The target is a DUF3558 domain-containing protein from Chlorobiaceae.

Target sequence (residues unprefixed): MFPGGCTNVSDTETSSISGQSARQGLIEPCELITREDAERILGEPVLKGERSEQEAVGLKLCMYNPVDTNSWGFLQVALTQSAFMPENGLPPSDIFFSIRDAMSETRQDLEGLGDSAFIATGGLYLLKDEYYISIGAGNIDRPDVQERLKRAGKQALERLELLL

Starting antibody Fv (heavy chain H:, light chain L:, each numbered sequentially): VH: QVQLVQSGAEVKKPGASVKVSCKASGYTFTTYQINWVRQAPGQGLEWMGLIYVNSGDTNYAQKLQGRVTMTTDTSTSTAYMELRSLRSDDTAVYYCARTNQLGTDIYWGQGTLVTVSS VL: DIQMTQSPSSLSASVGDRVTITCKASQNILIFLGWYQQKPGKAPKRLIYSAKTLESGVPSRFSGSGSGTEFTLTISNLQPEDFATYYCQQDLAFSWTFGQGTKLEIK

Modelled complex:
């Protein structure tokens, strides 16, 4: 019933409440796709999600690497959100559409996934309201990778809806 | 400590190919990107392309489409850039650069001089 | 393709001066712009990314500004080690384009 590591409060930092990102509506990409979700999507054990961020563009990142160091499996979830953007920073949708337009010749547009979605170099790119999500899972020329990306994208959107 | 060590200088004739290597150490090779940049003598920097090590996805400069191939060998933590059908104006120093997904971290190799002489 | 036009192509200045280098993008690149310094025989060194974020260890006399299509690198209180060639670089959407460079010479 209580999934470890999938909460916005970051249970690994329970004794350090000041490190929680749940305040002010911040969403963590490790909560959009939990470690358990990543293991199910990849079909193999993964390490704890590695978190990183780039505040200038409101970006948070969660990286799931395989336990097996010989495996090529990985799942990367990036989230750009207004709540993490600096004062007077860019709308997440502006960033999404600028990237999409720059990839107009190479992207594969998708229907029925958020407000807008496409697959291109780097993985799946997806917009829902002012939440820009990107997901990497492997070489996009492979059909199994594209299916994995779409599955992860659907999961991330479902979790986003629950966290809002 | 992060290091990117590139292969040694090469001299090639027009029409040949060159393959420059970039061996990485001190970080998890598969979680970063490798960009390739060249600089002709006395000229500016020219981006050639990138490769995502973990996926093998590439994006090449439009000018070089059809002549360049970027690959990696994760067992040796080495990236490669191959440029085919060499011309004299391909004479340059070729750099590899490692970047993270966030764009907040960048690390350069020492450069490899490739001379194409007629 | 996104083109980057840098000006001036060269300038001369004295130690202690304040100099400004500009960069124009052929289309809106938001804030996805970096500034690089290069000395002869060396690999480029990034000074600034995301238009105005200084790399760790870069002196505060370097500053970047701008968004959209016009960007500026300002170097205040020039030091002897600042005489080099400077490049702007766009990094929107997994490709890079460098400006032509600005050679900053002493005197």
């Amino acid at each position: 019933m209580f999934p470890g590591g999938c909460t916005n409060v970051s249970d690994t930092e329970t004794s350090s409440i000041s490190g929680q990102s749940a305040r002010q509506g911040l969403i963590e990409p490790c909560e959009l796709i939990t470690r358990e979700d990543a293991e199910r999507i990849l079909g193999e054990p993964v390490l704890k999600g590695e978190r990183s961020e780039q505040e200038a563009v409101g970006l948070k990142l969660c990286m799931y690497n395989p336990v097996d160091t010989n495996s090529w499996g990985f799942l990367q979830v990036a989230l750009t959100q207004s709540a993490f953007m600096p004062e007077n920073g860019l709308p997440p949708s502006d960033i999404f559409f600028s990237i999409r337009d720059a990839m107009s010749e190479t992207r594969q547009d998708l229907e029925g996934l958020g407000d807008s979605a496409f697959i291109a170099t780097g993985g799946l790119y997806l917009l829902k309201d002012e939440y820009y999500i990107s997901i990497g899972a492997g070489n996009i020329d492979r059909p199994d990778v594209q299916e994995r990306l779409k599955r992860a994208g659907k999961q991330a959107l479902e979790r986003l809806e629950l966290l809002l | 400590q992060v290091q990117l060590v590139q292969s040694g200088a090469e001299v090639k004739k027009p029409g040949a190919s060159v393959k420059v290597s970039c061996k990485a150490s001190g970080y998890t090779f598969t979680t970063y990107q490798i960009n390739w940049v060249r600089q002709a003598p006395g000229q500016g920097l020219e981006w050639m392309g990138l490769i995502y090590v973990n996926s093998g996805d590439t994006n090449y400069a439009q000018k070089l489409q059809g002549r360049v191939t970027m690959t990696t060998d994760t067992s040796t933590s080495t990236a490669y850039m191959e440029l085919r059908s060499l011309r004299s104006d391909d004479t340059a120093v070729y750099y590899c650069a490692r970047t993270n997904q966030l764009g907040t971290d960048i690390y350069w190799g020492q450069g490899t001089l490739v001379t194409v002489s007629s | 393709d996104i083109q980057m036009t840098q000006s001036p192509s060269s300038l001369s200045a004295s130690v202690g001066d304040r100099v400004t280098i500009t960069c124009k993008a052929s289309q809106n690149i938001l804030i996805f712009l970096g500034w690089y310094q290069q000395k002869p025989g060396k690999a480029p060194k990034r000074l600034i990314y995301s238009a105005k974020t200084l790399e760790s260890g870069v002196p505060s006399r370097f500053s970047g500004s701008g968004s959209g299509t016009e960007f500026t690198l300002t170097i205040s209180n020039l030091q002897p080690e600042d005489f080099a060639t400077y490049y702007c670089q766009q990094d929107l959407a997994f490709s890079w384009t460098f400006g032509q460079g600005t050679k900053l010479e002493i005197k």

All structures and binding effects here are computed, not measured, and would need confirming at the bench.

## Design 1: H:L102K

The predicted verdict on H:L102K is a severely impaired binder compared with the starting Fv, our first baseline. In CDR-H3, H:L102 rests against S52, E53, Q54, L59 and L61, whereas the lysine variant cannot be placed reliably. Burying a charge beside two target leucines is probably costly.

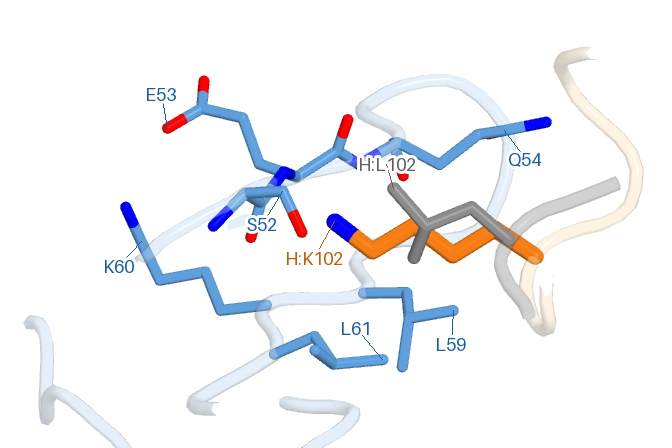
H:L102K laid onto the earlier pose near Q54, L59 and L61, with the old side chain gray, the new one orange and target residues blue. The close-ups each come from a single predicted structure, whose polar contacts are dashed; the description keeps to bonds found in a majority of the models.

## Design 2: H:D57Y

Compared with the baseline, H:D57Y produces much looser predicted binding. This CDR-H2 aspartate contacts T121 and hydrogen-bonds to the backbone of G122 and I140. With tyrosine, no dependable complex emerges, plausibly because a bulky ring cannot replace a carboxylate against those loops.

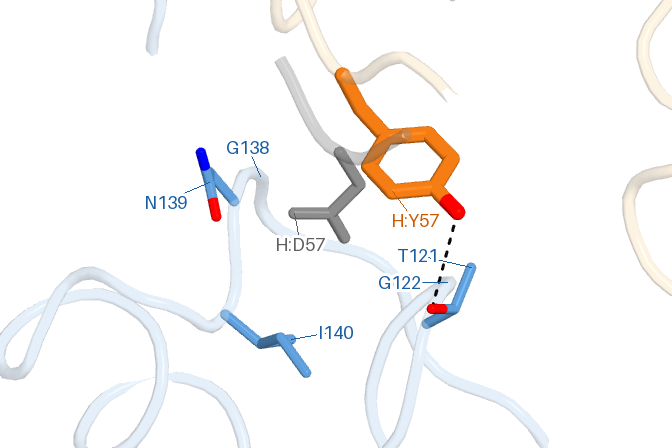
H:D57Y beside T121, G122 and I140.

## Design 3: H:T31V

With H:T31V introduced, computed affinity falls. The CDR-H1 threonine has no persistent target contact, and valine only grazes M63 and N65. The contacts do not explain the loss.

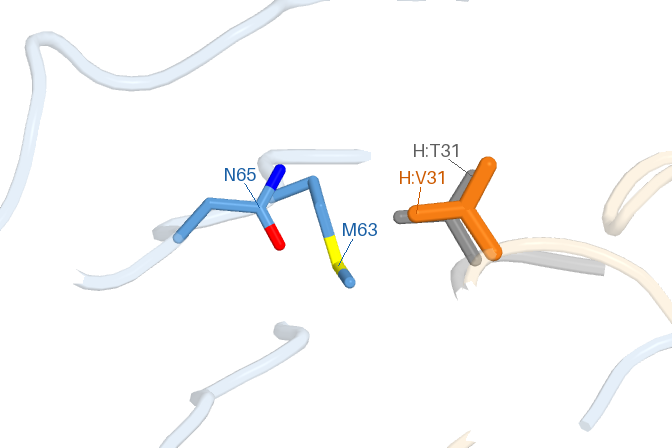
H:T31V near M63 and N65.

## Design 4: H:Q101L + L:L30F

Set against the baseline, H:Q101L + L:L30F is predicted to bind far worse. H:Q101 in CDR-H3 hydrogen-bonds to Q76, while L:L30 in CDR-L1 sits against the target's L90, I95 and S98. The variant has no trustworthy pose. Losing the polar amide, enlarging the light-chain residue, or both could be responsible.

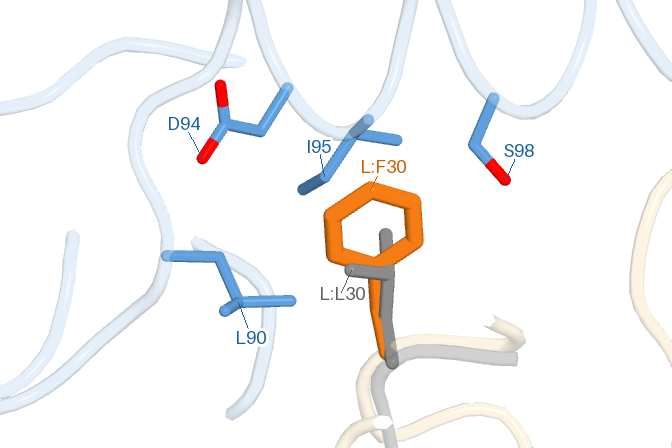
The L:L30F mutation with target residues L90, I95 and S98.

## Design 5: L:L30F

On its own, L:L30F performs far worse than the baseline in the prediction, again without a reliable pose. It is therefore enough to cause a large loss, which leaves the effect of H:Q101L unknown. The surface around I95 and S98 is helical, and probably accommodates a branched leucine better than a larger, rigid ring.

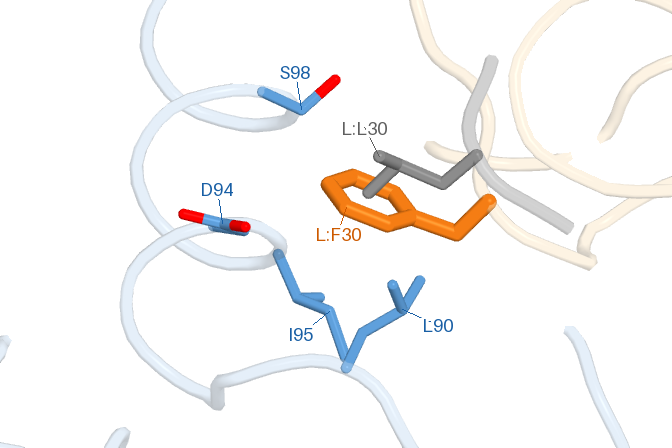
L:L30F beside the target's L90, D94, I95 and S98.

## Design 6: H:D57F + H:L102N

As a result of H:D57F + H:L102N, much predicted affinity is lost. H:F57 gives up the aspartate's hydrogen bonds and merely brushes T121, G122, G138 and N139. H:N102 bonds to the E53 backbone and still touches Q54, but loses S52, L59 and L61.

Nearby, H:Y52 loses T121 and G122, and H:S55 loses G138. New contacts elsewhere, including a hydrogen bond from H:N54 to N65, apparently cannot compensate. Both mutations plausibly contribute, since one strips polarity from a polar site and the other adds it to a greasy one.

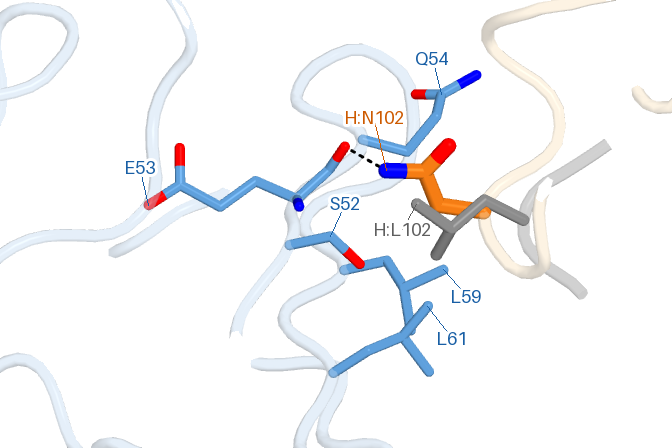
H:L102N among the target's E53, Q54, L59 and L61.

## Design 7: H:Q33Y + H:Y52F

For H:Q33Y + H:Y52F, the computed verdict is an improved binder, and the pair becomes the baseline. Neither glutamine nor tyrosine at H:33, in CDR-H1, touches the target consistently. In CDR-H2, H:F52 lies against T121 and G122 just as tyrosine does, so the contacts offer no explanation. Removing the hydroxyl might make the ring easier to bury, or H:Y33 might support the binding loops, but neither mutation is tested alone.

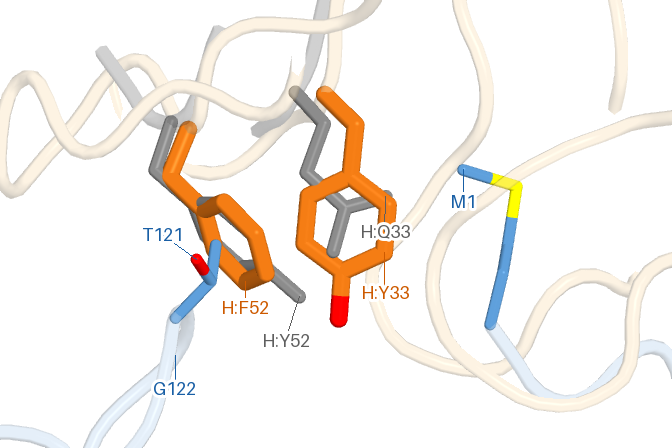
H:Q33Y + H:Y52F with M1, T121 and G122.

## Design 8: H:Q101W + L:L92N

Relative to the new baseline, H:Q101W + L:L92N gives far looser modelled binding. Beforehand, H:Q101 touches the target's L61 and hydrogen-bonds to Q76, while L:L92 in CDR-L3 meets S98 and A102. Afterward, no convincing pose is found. Tryptophan may crowd the Q76 site and asparagine may cover the helix poorly, though their effects cannot be separated.

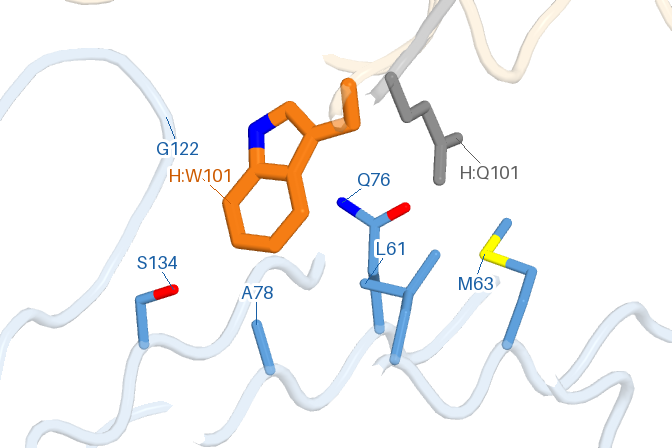
H:Q101W near the target's L61, M63 and Q76.

## Design 9: H:D57E

With H:D57E in place, predicted affinity rises, and the mutation joins the baseline. The aspartate contacts I140 and bonds to the backbones of G122 and I140. Glutamate keeps only the G122 bond and lies against T121 and N139. In CDR-L3, L:F94 trades M103 and Y125 for T121, and L:A93 loses I99.

The extra methylene may let the same charge sit more comfortably between the target loops. Counting hydrogen bonds alone would point the opposite way.

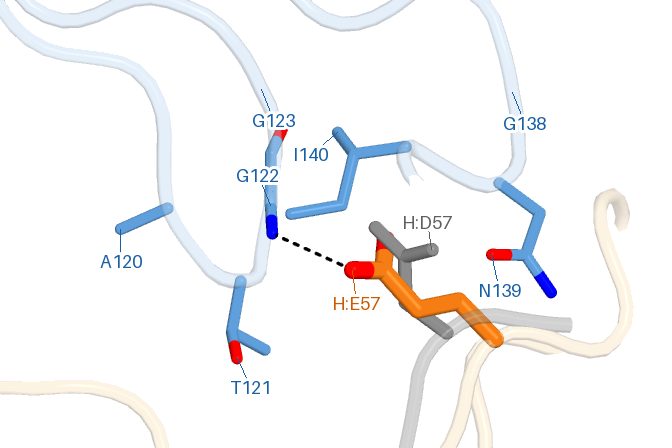
H:D57E beside T121, G122, N139 and I140.

## Design 10: H:N54Y

Judged against this baseline, H:N54Y is expected to bind worse. The CDR-H2 asparagine contacts F74, and tyrosine keeps that contact while adding M63. These contacts do not account for the drop, though fitting in the larger ring may strain the loop.

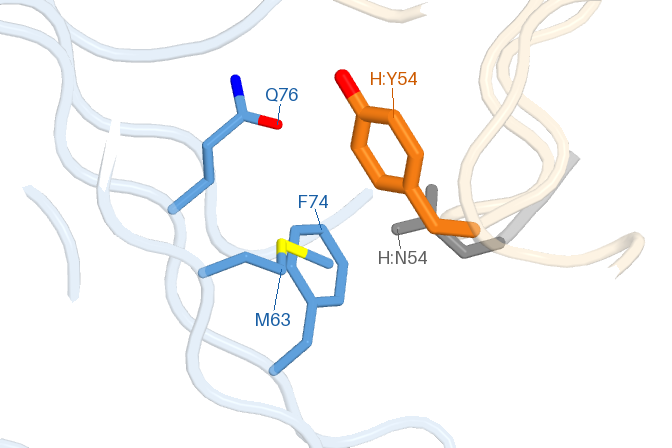
H:N54Y near M63, F74 and Q76.

## Design 11: H:E57T

Against the target, H:E57T is predicted to perform far worse than the baseline. Glutamate's backbone bond to G122 disappears, and threonine only skims T121, G138 and N139. Together with the aromatic replacements, this suggests that the site needs a carboxylate able to reach the backbone, and that a short polar group is insufficient.

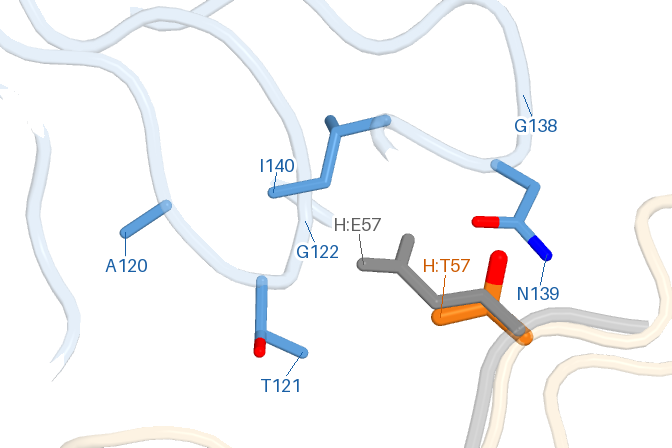
H:E57T with T121, G122, G138 and N139.

## Design 12: H:N54Y + L:A93L

H:N54Y + L:A93L costs a great deal of computed affinity. H:Y54 again adds M63 to its F74 contact, and leucine at L:93 reaches A102 as well as alanine's partner M103. Meanwhile H:E57 loses its G122 bond, H:S55 loses F74, and L:I31 loses the target's L90. The drop exceeds that of H:N54Y alone, suggesting that extra bulk at L:93 disturbs the fit further, at least in this pairing.

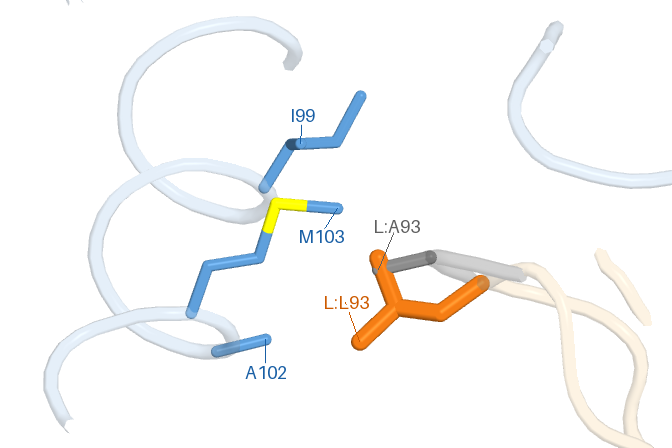
L:A93L beside I99, A102 and M103.

## Design 13: H:T28Y + H:L102Y

The modelled verdict on H:T28Y + H:L102Y is a badly impaired binder. H:28, in CDR-H1, makes no lasting target contact with either side chain. H:Y102 retains Q54 and L59 but loses S52, E53 and L61, while L:I31 leaves V57 and L:F94 leaves T121. A poor fit of the ring at H:102 is the likelier cause, although it is not isolated.

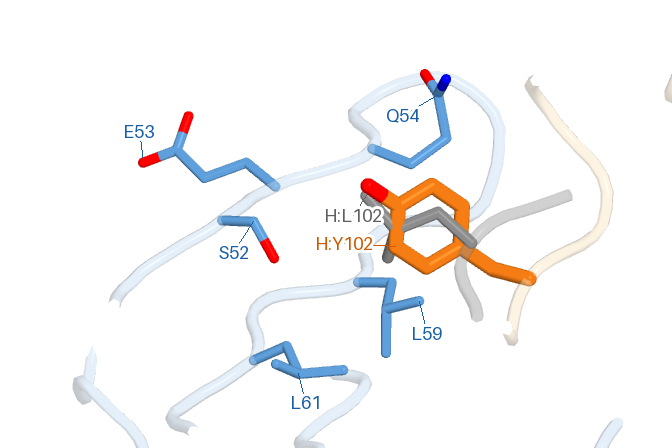
H:L102Y among the target's S52, Q54, L59 and L61.

## Design 14: H:S55R + H:G56L

Compared with the baseline, H:S55R + H:G56L yields much weaker predicted binding. Arginine keeps serine's contacts with F74 and G138. Where glycine only grazes N139, H:L56 hydrogen-bonds to it through its own backbone and also meets W72, but H:N54 loses F74. The added bulk, positive charge or loss of glycine's flexibility may unsettle CDR-H2, and either mutation could be responsible.

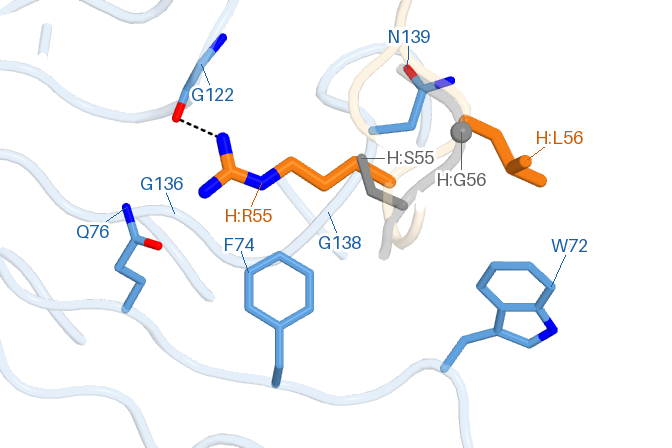
H:S55R + H:G56L near W72, F74, G138 and N139.

## The resulting binder

The best design carries H:Q33Y + H:Y52F + H:D57E. It is predicted to bind far better than the starting Fv, with a confidently modelled interface.

Final sequence: VH: QVQLVQSGAEVKKPGASVKVSCKASGYTFTTYYINWVRQAPGQGLEWMGLIFVNSGETNYAQKLQGRVTMTTDTSTSTAYMELRSLRSDDTAVYYCARTNQLGTDIYWGQGTLVTVSS VL: DIQMTQSPSSLSASVGDRVTITCKASQNILIFLGWYQQKPGKAPKRLIYSAKTLESGVPSRFSGSGSGTEFTLTISNLQPEDFATYYCQQDLAFSWTFGQGTKLEIK

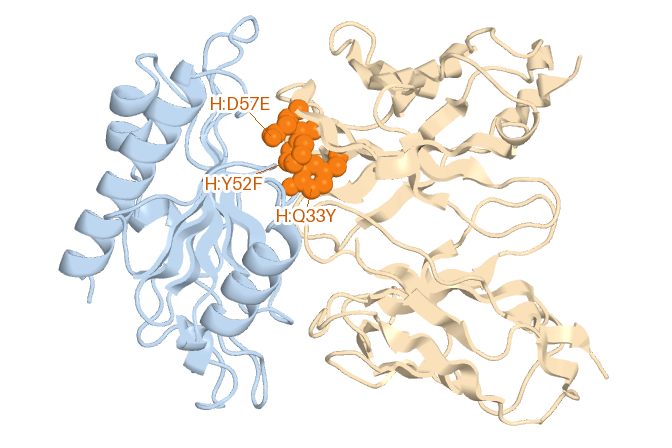
The final complex, with the target pale blue, the binder pale orange and the side chains from H:Q33Y + H:Y52F + H:D57E as orange spheres.

For this target, the predictions favor an acid at H:57, preferably glutamate, bonding to the G122 backbone. They also favor leucine at H:102 against the target's L59 and L61, leucine at L:30 against its L90 and I95, and H:Y33 paired with H:F52. Glutamine at H:101 supplies a hydrogen bond to Q76 and looks worth keeping, though it is never changed alone.

The predictions argue against lysine at H:102, valine at H:31, threonine at H:57, and the aromatic rings tried at H:54, H:57 and L:30. More tentatively, the paired mutations support keeping H:55, H:56 and L:93 small, since larger side chains there accompany weaker predicted binding even when they touch more of the target.